Designing an antibody against a DUF3168 protein

How does an antibody grip a surface where charged glutamates lie among small hydrophobic side chains and exposed backbone? Covering greasy patches pays, but polar groups taken out of water need new partners. That is the problem posed by a helix and its neighbouring loops on a DUF3168 domain-containing protein from Pseudomonadota.

The target sequence: MTLAEIEAALEERLLAITPGIATAFENKTFTPVAGTEYQRINHLTNAPVDHAVTLDVTEDRGILQVSLFYPLDKGRVPAKSRAQLIRDQFKPPLTLTKGTGKVEILKTPSIGSGFPDGDRYMVPVSIYWRAFS

The starting antibody Fv: VH: QVQLVQSGAEVKKPGASVKVSCKASGYTSTTYLINWVRQAPRQGLEWMGMIAHNSGYTRYAQKFKDRVTMTRDTSTSTVYMELSSLRSEDTAVYYCARFERLPDLMGLYYWGQGTLVTVSS VL: DIVMTQTPLSLSVTPGQPASISCRSSESLLDIDGNNYLYWYLHKPGQPPQLLIYLASNRASGVPDRFSGSGSGTDFTLKISRVEAEDVGVYYCMQDLTLTPTFGGGTKVEIK

Predicted complex (target, then binder):
Amino acid sequence: MTLAEIEAALEERLLAITPGIATAFENKTFTPVAGTEYQRINHLTNAPVDHAVTLDVTEDRGILQVSLFYPLDKGRVPAKSRAQLIRDQFKPPLTLTKGTGKVEILKTPSIGSGFPDGDRYMVPVSIYWRAFS
Amino acid sequence: QVQLVQSGAEVKKPGASVKVSCKASGYTSTTYLINWVRQAPRQGLEWMGMIAHNSGYTRYAQKFKDRVTMTRDTSTSTVYMELSSLRSEDTAVYYCARFERLPDLMGLYYWGQGTLVTVSS
Amino acid sequence: DIVMTQTPLSLSVTPGQPASISCRSSESLLDIDGNNYLYWYLHKPGQPPQLLIYLASNRASGVPDRFSGSGSGTDFTLKISRVEAEDVGVYYCMQDLTLTPTFGGGTKVEIK
Repeated sequence: MTLAEIEAALEERLLAITPGIATAFENKTFTPVAGTEYQRINHLTNAPVDHAVTLDVTEDRGILQVSLFYPLDKGRVPAKSRAQLIRDQFKPPLTLTKGTGKVEILKTPSIGSGFPDGDRYMVPVSIYWRAFS
Repeated sequence: QVQLVQSGAEVKKPGASVKVSCKASGYTSTTYLINWVRQAPRQGLEWMGMIAHNSGYTRYAQKFKDRVTMTRDTSTSTVYMELSSLRSEDTAVYYCARFERLPDLMGLYYWGQGTLVTVSS
Repeated sequence: DIVMTQTPLSLSVTPGQPASISCRSSESLLDIDGNNYLYWYLHKPGQPPQLLIYLASNRASGVPDRFSGSGSGTDFTLKISRVEAEDVGVYYCMQDLTLTPTFGGGTKVEIK
């Protein structure tokens, strides 16, 4: 799988979560609306690893970073409840496919501590993946 | 401008299958989920399922899960909905639709033009 | 699955007069985040469905301000302050709280 295909597969899984919420995609204009929660996506890719067993096998690793932004005055629970939904949808064992390519979720997604950020409470969710090419 | 263009109307006999296509265009993002909704005569709208265009991930309504198969061709930005073991009750207009996720617009906003499938003996 | 019940089944409205459509869900659509995951669509003859209202009360882009949504939990209302000829069609509520979205049975609006 190409990195673009990996990112697309991960994003599609996130977007399949119901209910759907406003989503800010990497390198795409997004204008937050006061009082409306949203999630922001960032892709963090690590250096690839070549496997000694087969010379043509490359392992890519990375993180789908999901930052949840919820209105401040609703307390911690709404954002953390959403973080739990995301963790449950990406909990191993989980393999995402495109053609013959596969993306595997390495471990249970992490949910970071929440903190205020402007007019919102922010909760980070990190989804750890690998893919072989 | 996002557009969803569906295949043309079809006439089928009971017990046959139908495969309806939905092609996306208009410089959309590379990730999108296509929902299928139908409307039978004298009935309301009914959600059938969804497919993720890039990964092929699917979710089907329980009513259709044994008869529906959704597939895609990523090279043509096209998704397909195939309904098997057709009955006269499956006579309906079939729509594809895309869920939009903007902070000032969320929901099934982009719709195909619809495909009439007629099942008659 | 969440059952969505609309009333009335049909309305015949004099142009320029208000209209009101009710939608009741078998379970609360109010999520822990404070949103009601309830949507309104208009299905005009010969056209695909059109999104009118998202999250119970927000007008979709391009929808005239004569359309308004209200309600919470299990009871929701769509109002048209002044019905116009182009508003003729069948109105549907929909929930997207669960993995299986469901629609109401529809309310037909006609001009008399």

Every structure and binding outcome here is computed, and nothing is measured. Numbering runs sequentially along each chain. Each variant is built on the best design so far, which we call the reference.

We begin with heavy-chain Arg101→Lys + light-chain Leu97→Val. The arginine lies against target Leu15 and Thr23, hydrogen bonding to their backbone, while the leucine rests on target Pro19. The variant ranks far worse. It cannot be placed reliably on the target, so we have no contacts to explain why, and either substitution could be responsible.

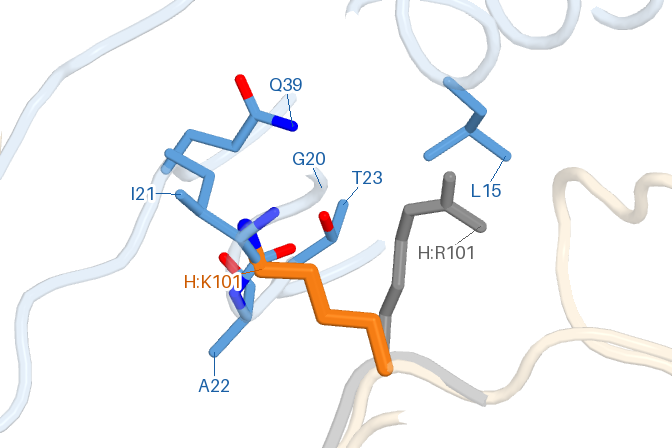
Heavy-chain Arg101→Lys is overlaid on the reference pose near target Leu15 and Thr23, with the old side chain gray, the new one orange and the target blue. Only one of the repeated predictions is pictured each time, with dashes for its possible hydrogen bonds; the description keeps to bonds found in a majority of the models.

Next is heavy-chain Asn54→Ser. This CDR-H2 asparagine touches target Ala8 and hydrogen bonds to target Glu12 through both backbone and side chain. Predicted affinity is much lower. Serine keeps those bonds, but trades packing against Ala8 and Glu12 for contact with target Lys98. In this version of the loop, that may leave the helix less snugly held.

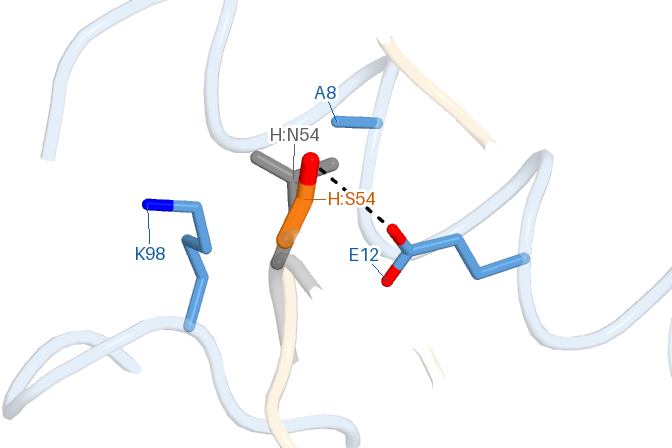
Heavy-chain Asn54→Ser is shown with target Ala8, Glu12 and Lys98.

In CDR-L1, consider light-chain Asp33→Glu + Tyr37→Phe. The aspartate sits near the like charge of target Glu37, its backbone bonded to target Lys74, and the tyrosine leans on target Pro19. The pair underperforms badly in silico, and no dependable pose emerges. A longer acid might worsen repulsion, or the hydroxyl might be missed, but we cannot tell.

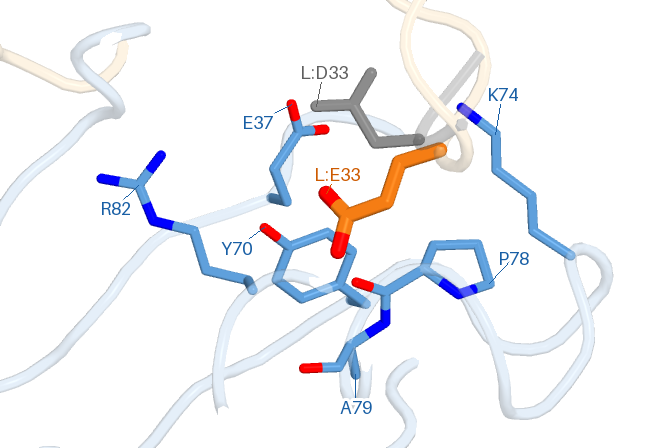
Light-chain Asp33→Glu is overlaid on the reference pose near target Glu37 and Lys74.

Still on the starting design, take light-chain Asn35→Lys, where the asparagine hydrogen bonds to target Glu37. The modelled interaction gets stronger, and this becomes the reference. Lysine forms a salt bridge with Glu37 and bonds to the backbone of target Gly35, while light-chain Asp33 now packs against Glu37. A positive charge probably helps by offsetting these neighbouring acids.

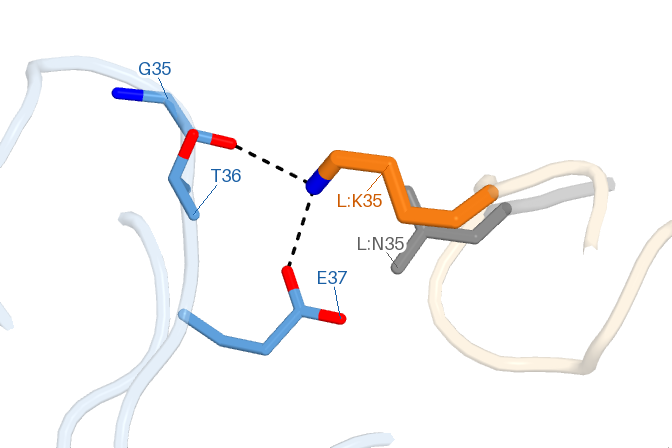
Light-chain Asn35→Lys is shown with target Gly35, Thr36 and Glu37.

Now comes heavy-chain Asn54→Ser + Ser55→Ala. Both original residues hydrogen bond to target Glu12, and they touch target Ala8 and Ala9 respectively. The variant ranks better, so both substitutions carry forward. The backbone bonds to Glu12 survive, the side-chain bonds go, and the new alanine sits against Ala9, plausibly a better nonpolar match. Recall that Ser54 alone fares poorly, so its effect seems to depend on context. Ala55 is never tested separately, and the light chain also differs between the two cases.

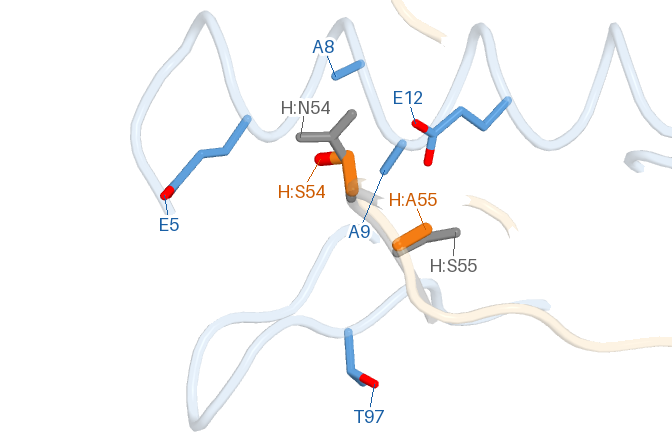
Heavy-chain Asn54→Ser + Ser55→Ala is shown with target Ala8, Ala9 and Glu12.

From there we have heavy-chain Ser54→Gly + light-chain Thr98→Asp. The serine's backbone bonds to target Glu12, and the threonine just grazes target Thr18. Predicted affinity falls sharply. Glycine keeps its bond and the aspartate's backbone gains one to Thr18, but heavy-chain Thr74 and Arg101 lose packing against target Lys98 and Thr23. Extra loop flexibility or the added charge could be the cost.

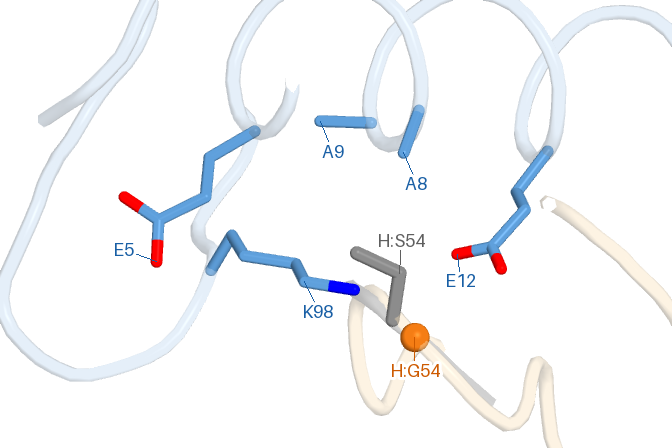
Heavy-chain Ser54→Gly is shown with target Ala8, Glu12 and Lys98.

In CDR-H1, the substitutions are heavy-chain Tyr32→Trp + Leu33→Tyr. The tyrosine brushes target Glu12, and the leucine covers target Leu15 and Ala16. This ranks far below the reference and yields no trustworthy pose. Both replacements are larger, so crowding against the helix is a reasonable guess.

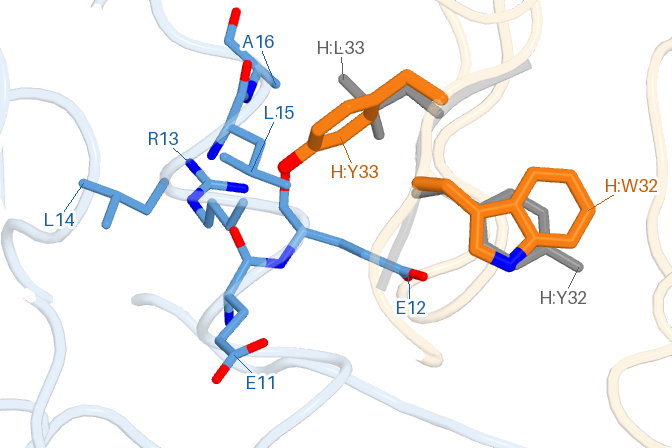
Heavy-chain Tyr32→Trp + Leu33→Tyr is overlaid on the reference pose near target Glu12, Leu15 and Ala16.

What about heavy-chain Arg101→Tyr? Here in CDR-H3, the arginine packs against and bonds to target Leu15 and Thr23. Tyrosine outperforms it in silico and joins the reference. The hydrogen bonds to the target backbone persist, and the ring lies on target Leu15 and Gly20. Elsewhere, heavy-chain Ser54 gains a side-chain bond to target Glu12, while heavy-chain Thr31 leaves target Ala8. A neutral ring that can still donate a hydrogen bond probably suits this uncharged patch, being cheaper to bury than a cation.

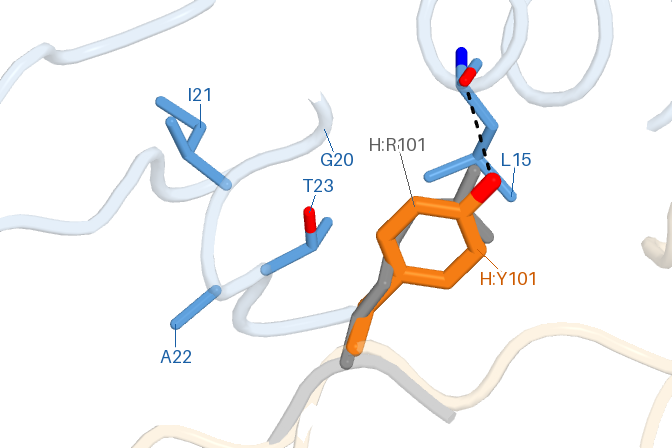
Heavy-chain Arg101→Tyr is shown with target Leu15, Gly20 and Thr23.

Then comes heavy-chain Tyr101→Ser + light-chain Leu97→Tyr, replacing the ring on target Leu15 and Gly20 and the leucine on target Pro19. The modelled interaction gets much weaker, with no clear placement of the antibody. Serine may be too short to reach, or the new tyrosine too bulky.

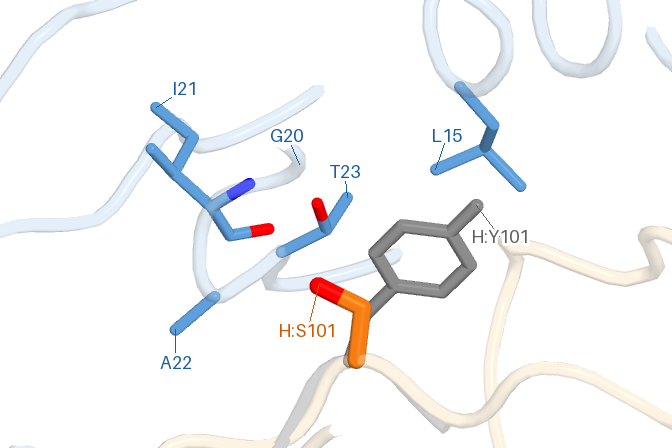
Heavy-chain Tyr101→Ser is overlaid on the reference pose near target Leu15, Gly20 and Thr23.

Consider heavy-chain Pro103→Met + light-chain Leu97→Thr. The proline nestles among target Ala22, Phe30 and Val33, and the leucine meets target Pro19. The variant ranks worse. Methionine keeps the proline's partners and adds target Pro32, Thr36 and Tyr38, and heavy-chain Thr28 gains a bond to target Lys28. The new threonine, however, only skims target Thr18 and Pro19. Losing proline's rigidity or leucine's packing may outweigh the added contacts.

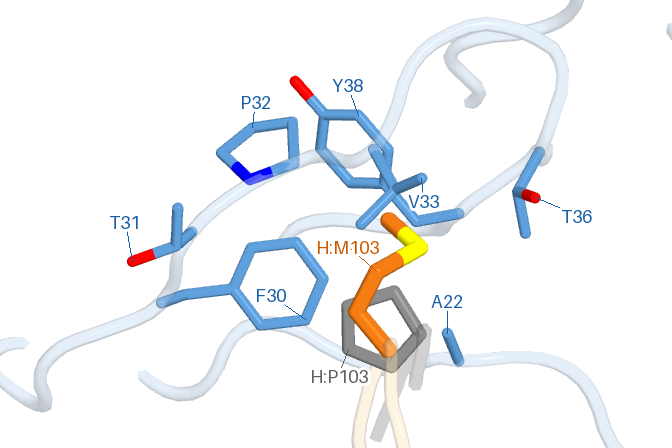
Heavy-chain Pro103→Met is shown with target Ala22, Phe30, Val33 and Tyr38.

Back in CDR-H2, we have heavy-chain His53→Lys, at a residue whose backbone bonds to target Glu12. Predicted affinity is far lower. That bond disappears, and lysine hardly meets Glu12 despite its opposite charge. Histidine may help shape the loop so that its backbone faces the carboxylate.

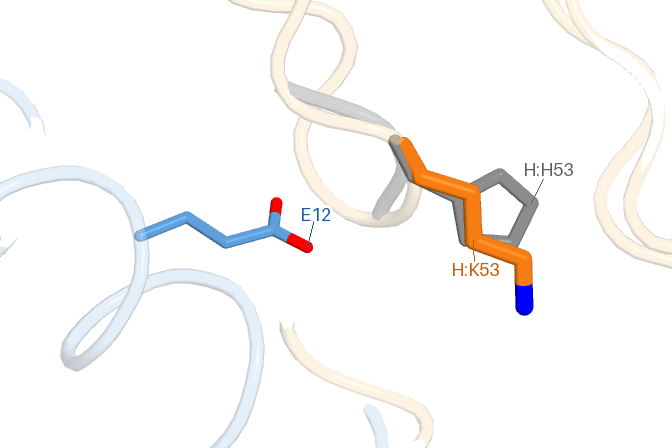
Heavy-chain His53→Lys is shown with target Glu12.

Take heavy-chain Ala52→Lys + Asp104→Ile. The alanine sits directly against target Glu12, and the aspartate makes only glancing contact with target Val33. In silico, the pair underperforms by a wide margin, and its pose is uncertain. Lysine may not fit where a methyl group does, although losing the aspartate could also matter.

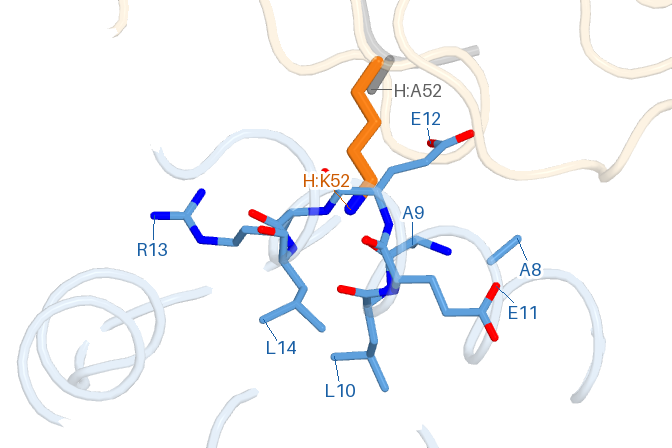
Heavy-chain Ala52→Lys is overlaid on the reference pose near target Ala9, Glu12 and Arg13.

Heavy-chain Pro103→Glu changes only the residue lying among target Ala22, Phe30 and Val33. It ranks much worse. Glutamate bonds to the backbone of target Thr31 but leaves Ala22. Heavy-chain Met106 picks up target Gly20, while light-chain Lys35 loses its salt bridge to target Glu37. A charge probably sits poorly on this hydrophobic patch, and proline's stiffness may again be missed.

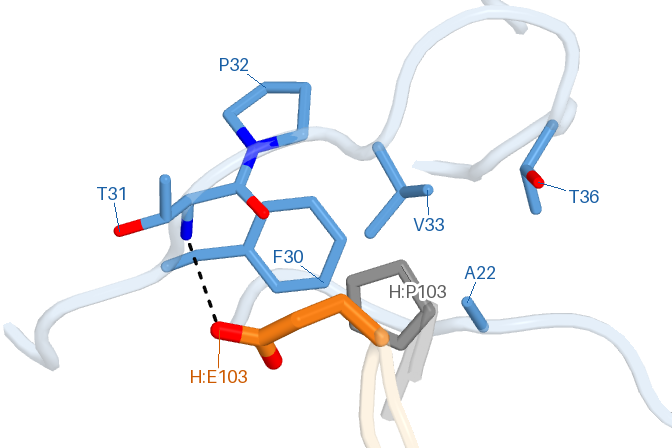
Heavy-chain Pro103→Glu is shown with target Ala22, Phe30, Thr31 and Val33.

With light-chain Asp33→Asn, we replace the acid that lies against target Glu37. Predicted affinity is essentially unchanged, so the reference stays. Asparagine turns the like-charge contact into a hydrogen bond, but light-chain Ile32 loses touch with target Ser81. These effects may cancel, or light-chain Lys35 may already ease the repulsion.

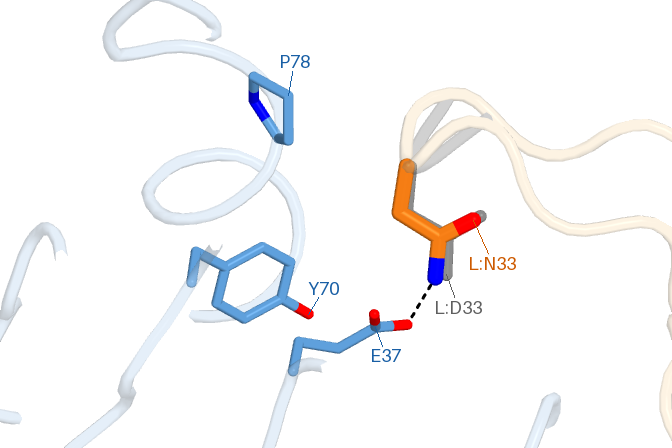
Light-chain Asp33→Asn is shown with target Glu37, Tyr70 and Pro78.

The best design overall therefore carries heavy-chain Asn54→Ser + Ser55→Ala + Arg101→Tyr and light-chain Asn35→Lys. It ranks far better than the start, and its interface is predicted with confidence.

Its sequence: VH: QVQLVQSGAEVKKPGASVKVSCKASGYTSTTYLINWVRQAPRQGLEWMGMIAHSAGYTRYAQKFKDRVTMTRDTSTSTVYMELSSLRSEDTAVYYCARFEYLPDLMGLYYWGQGTLVTVSS VL: DIVMTQTPLSLSVTPGQPASISCRSSESLLDIDGKNYLYWYLHKPGQPPQLLIYLASNRASGVPDRFSGSGSGTDFTLKISRVEAEDVGVYYCMQDLTLTPTFGGGTKVEIK

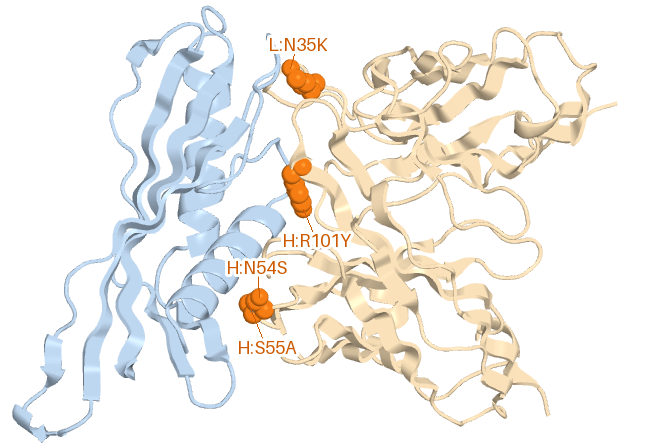
The final complex is shown with the target pale blue, the antibody pale orange and the side chains that differ from the start as orange spheres.

So what does this target want? At its helix, the predictions favor surrounding target Glu12 with backbone hydrogen bonds from heavy-chain Tyr32, His53, Ser54 and Ala55, with compact heavy-chain Ala52 and Leu33 packed alongside. Serine at 54 is favored only in the company of alanine at 55. At the target's loops, they favor an aromatic hydrogen-bond donor at heavy-chain 101, proline at heavy-chain 103 against target Phe30 and Val33, and a cation at light-chain 35 facing target Glu37. Light-chain Tyr37 and Leu97 seem worth keeping on target Pro19, though that evidence comes only from paired substitutions.

The predictions argue against putting lysine at heavy-chain 53 merely because an acid is nearby, and against an acid on the hydrophobic patch. More tentatively, they discourage extra bulk against the helix and added contacts that come at the expense of loop rigidity.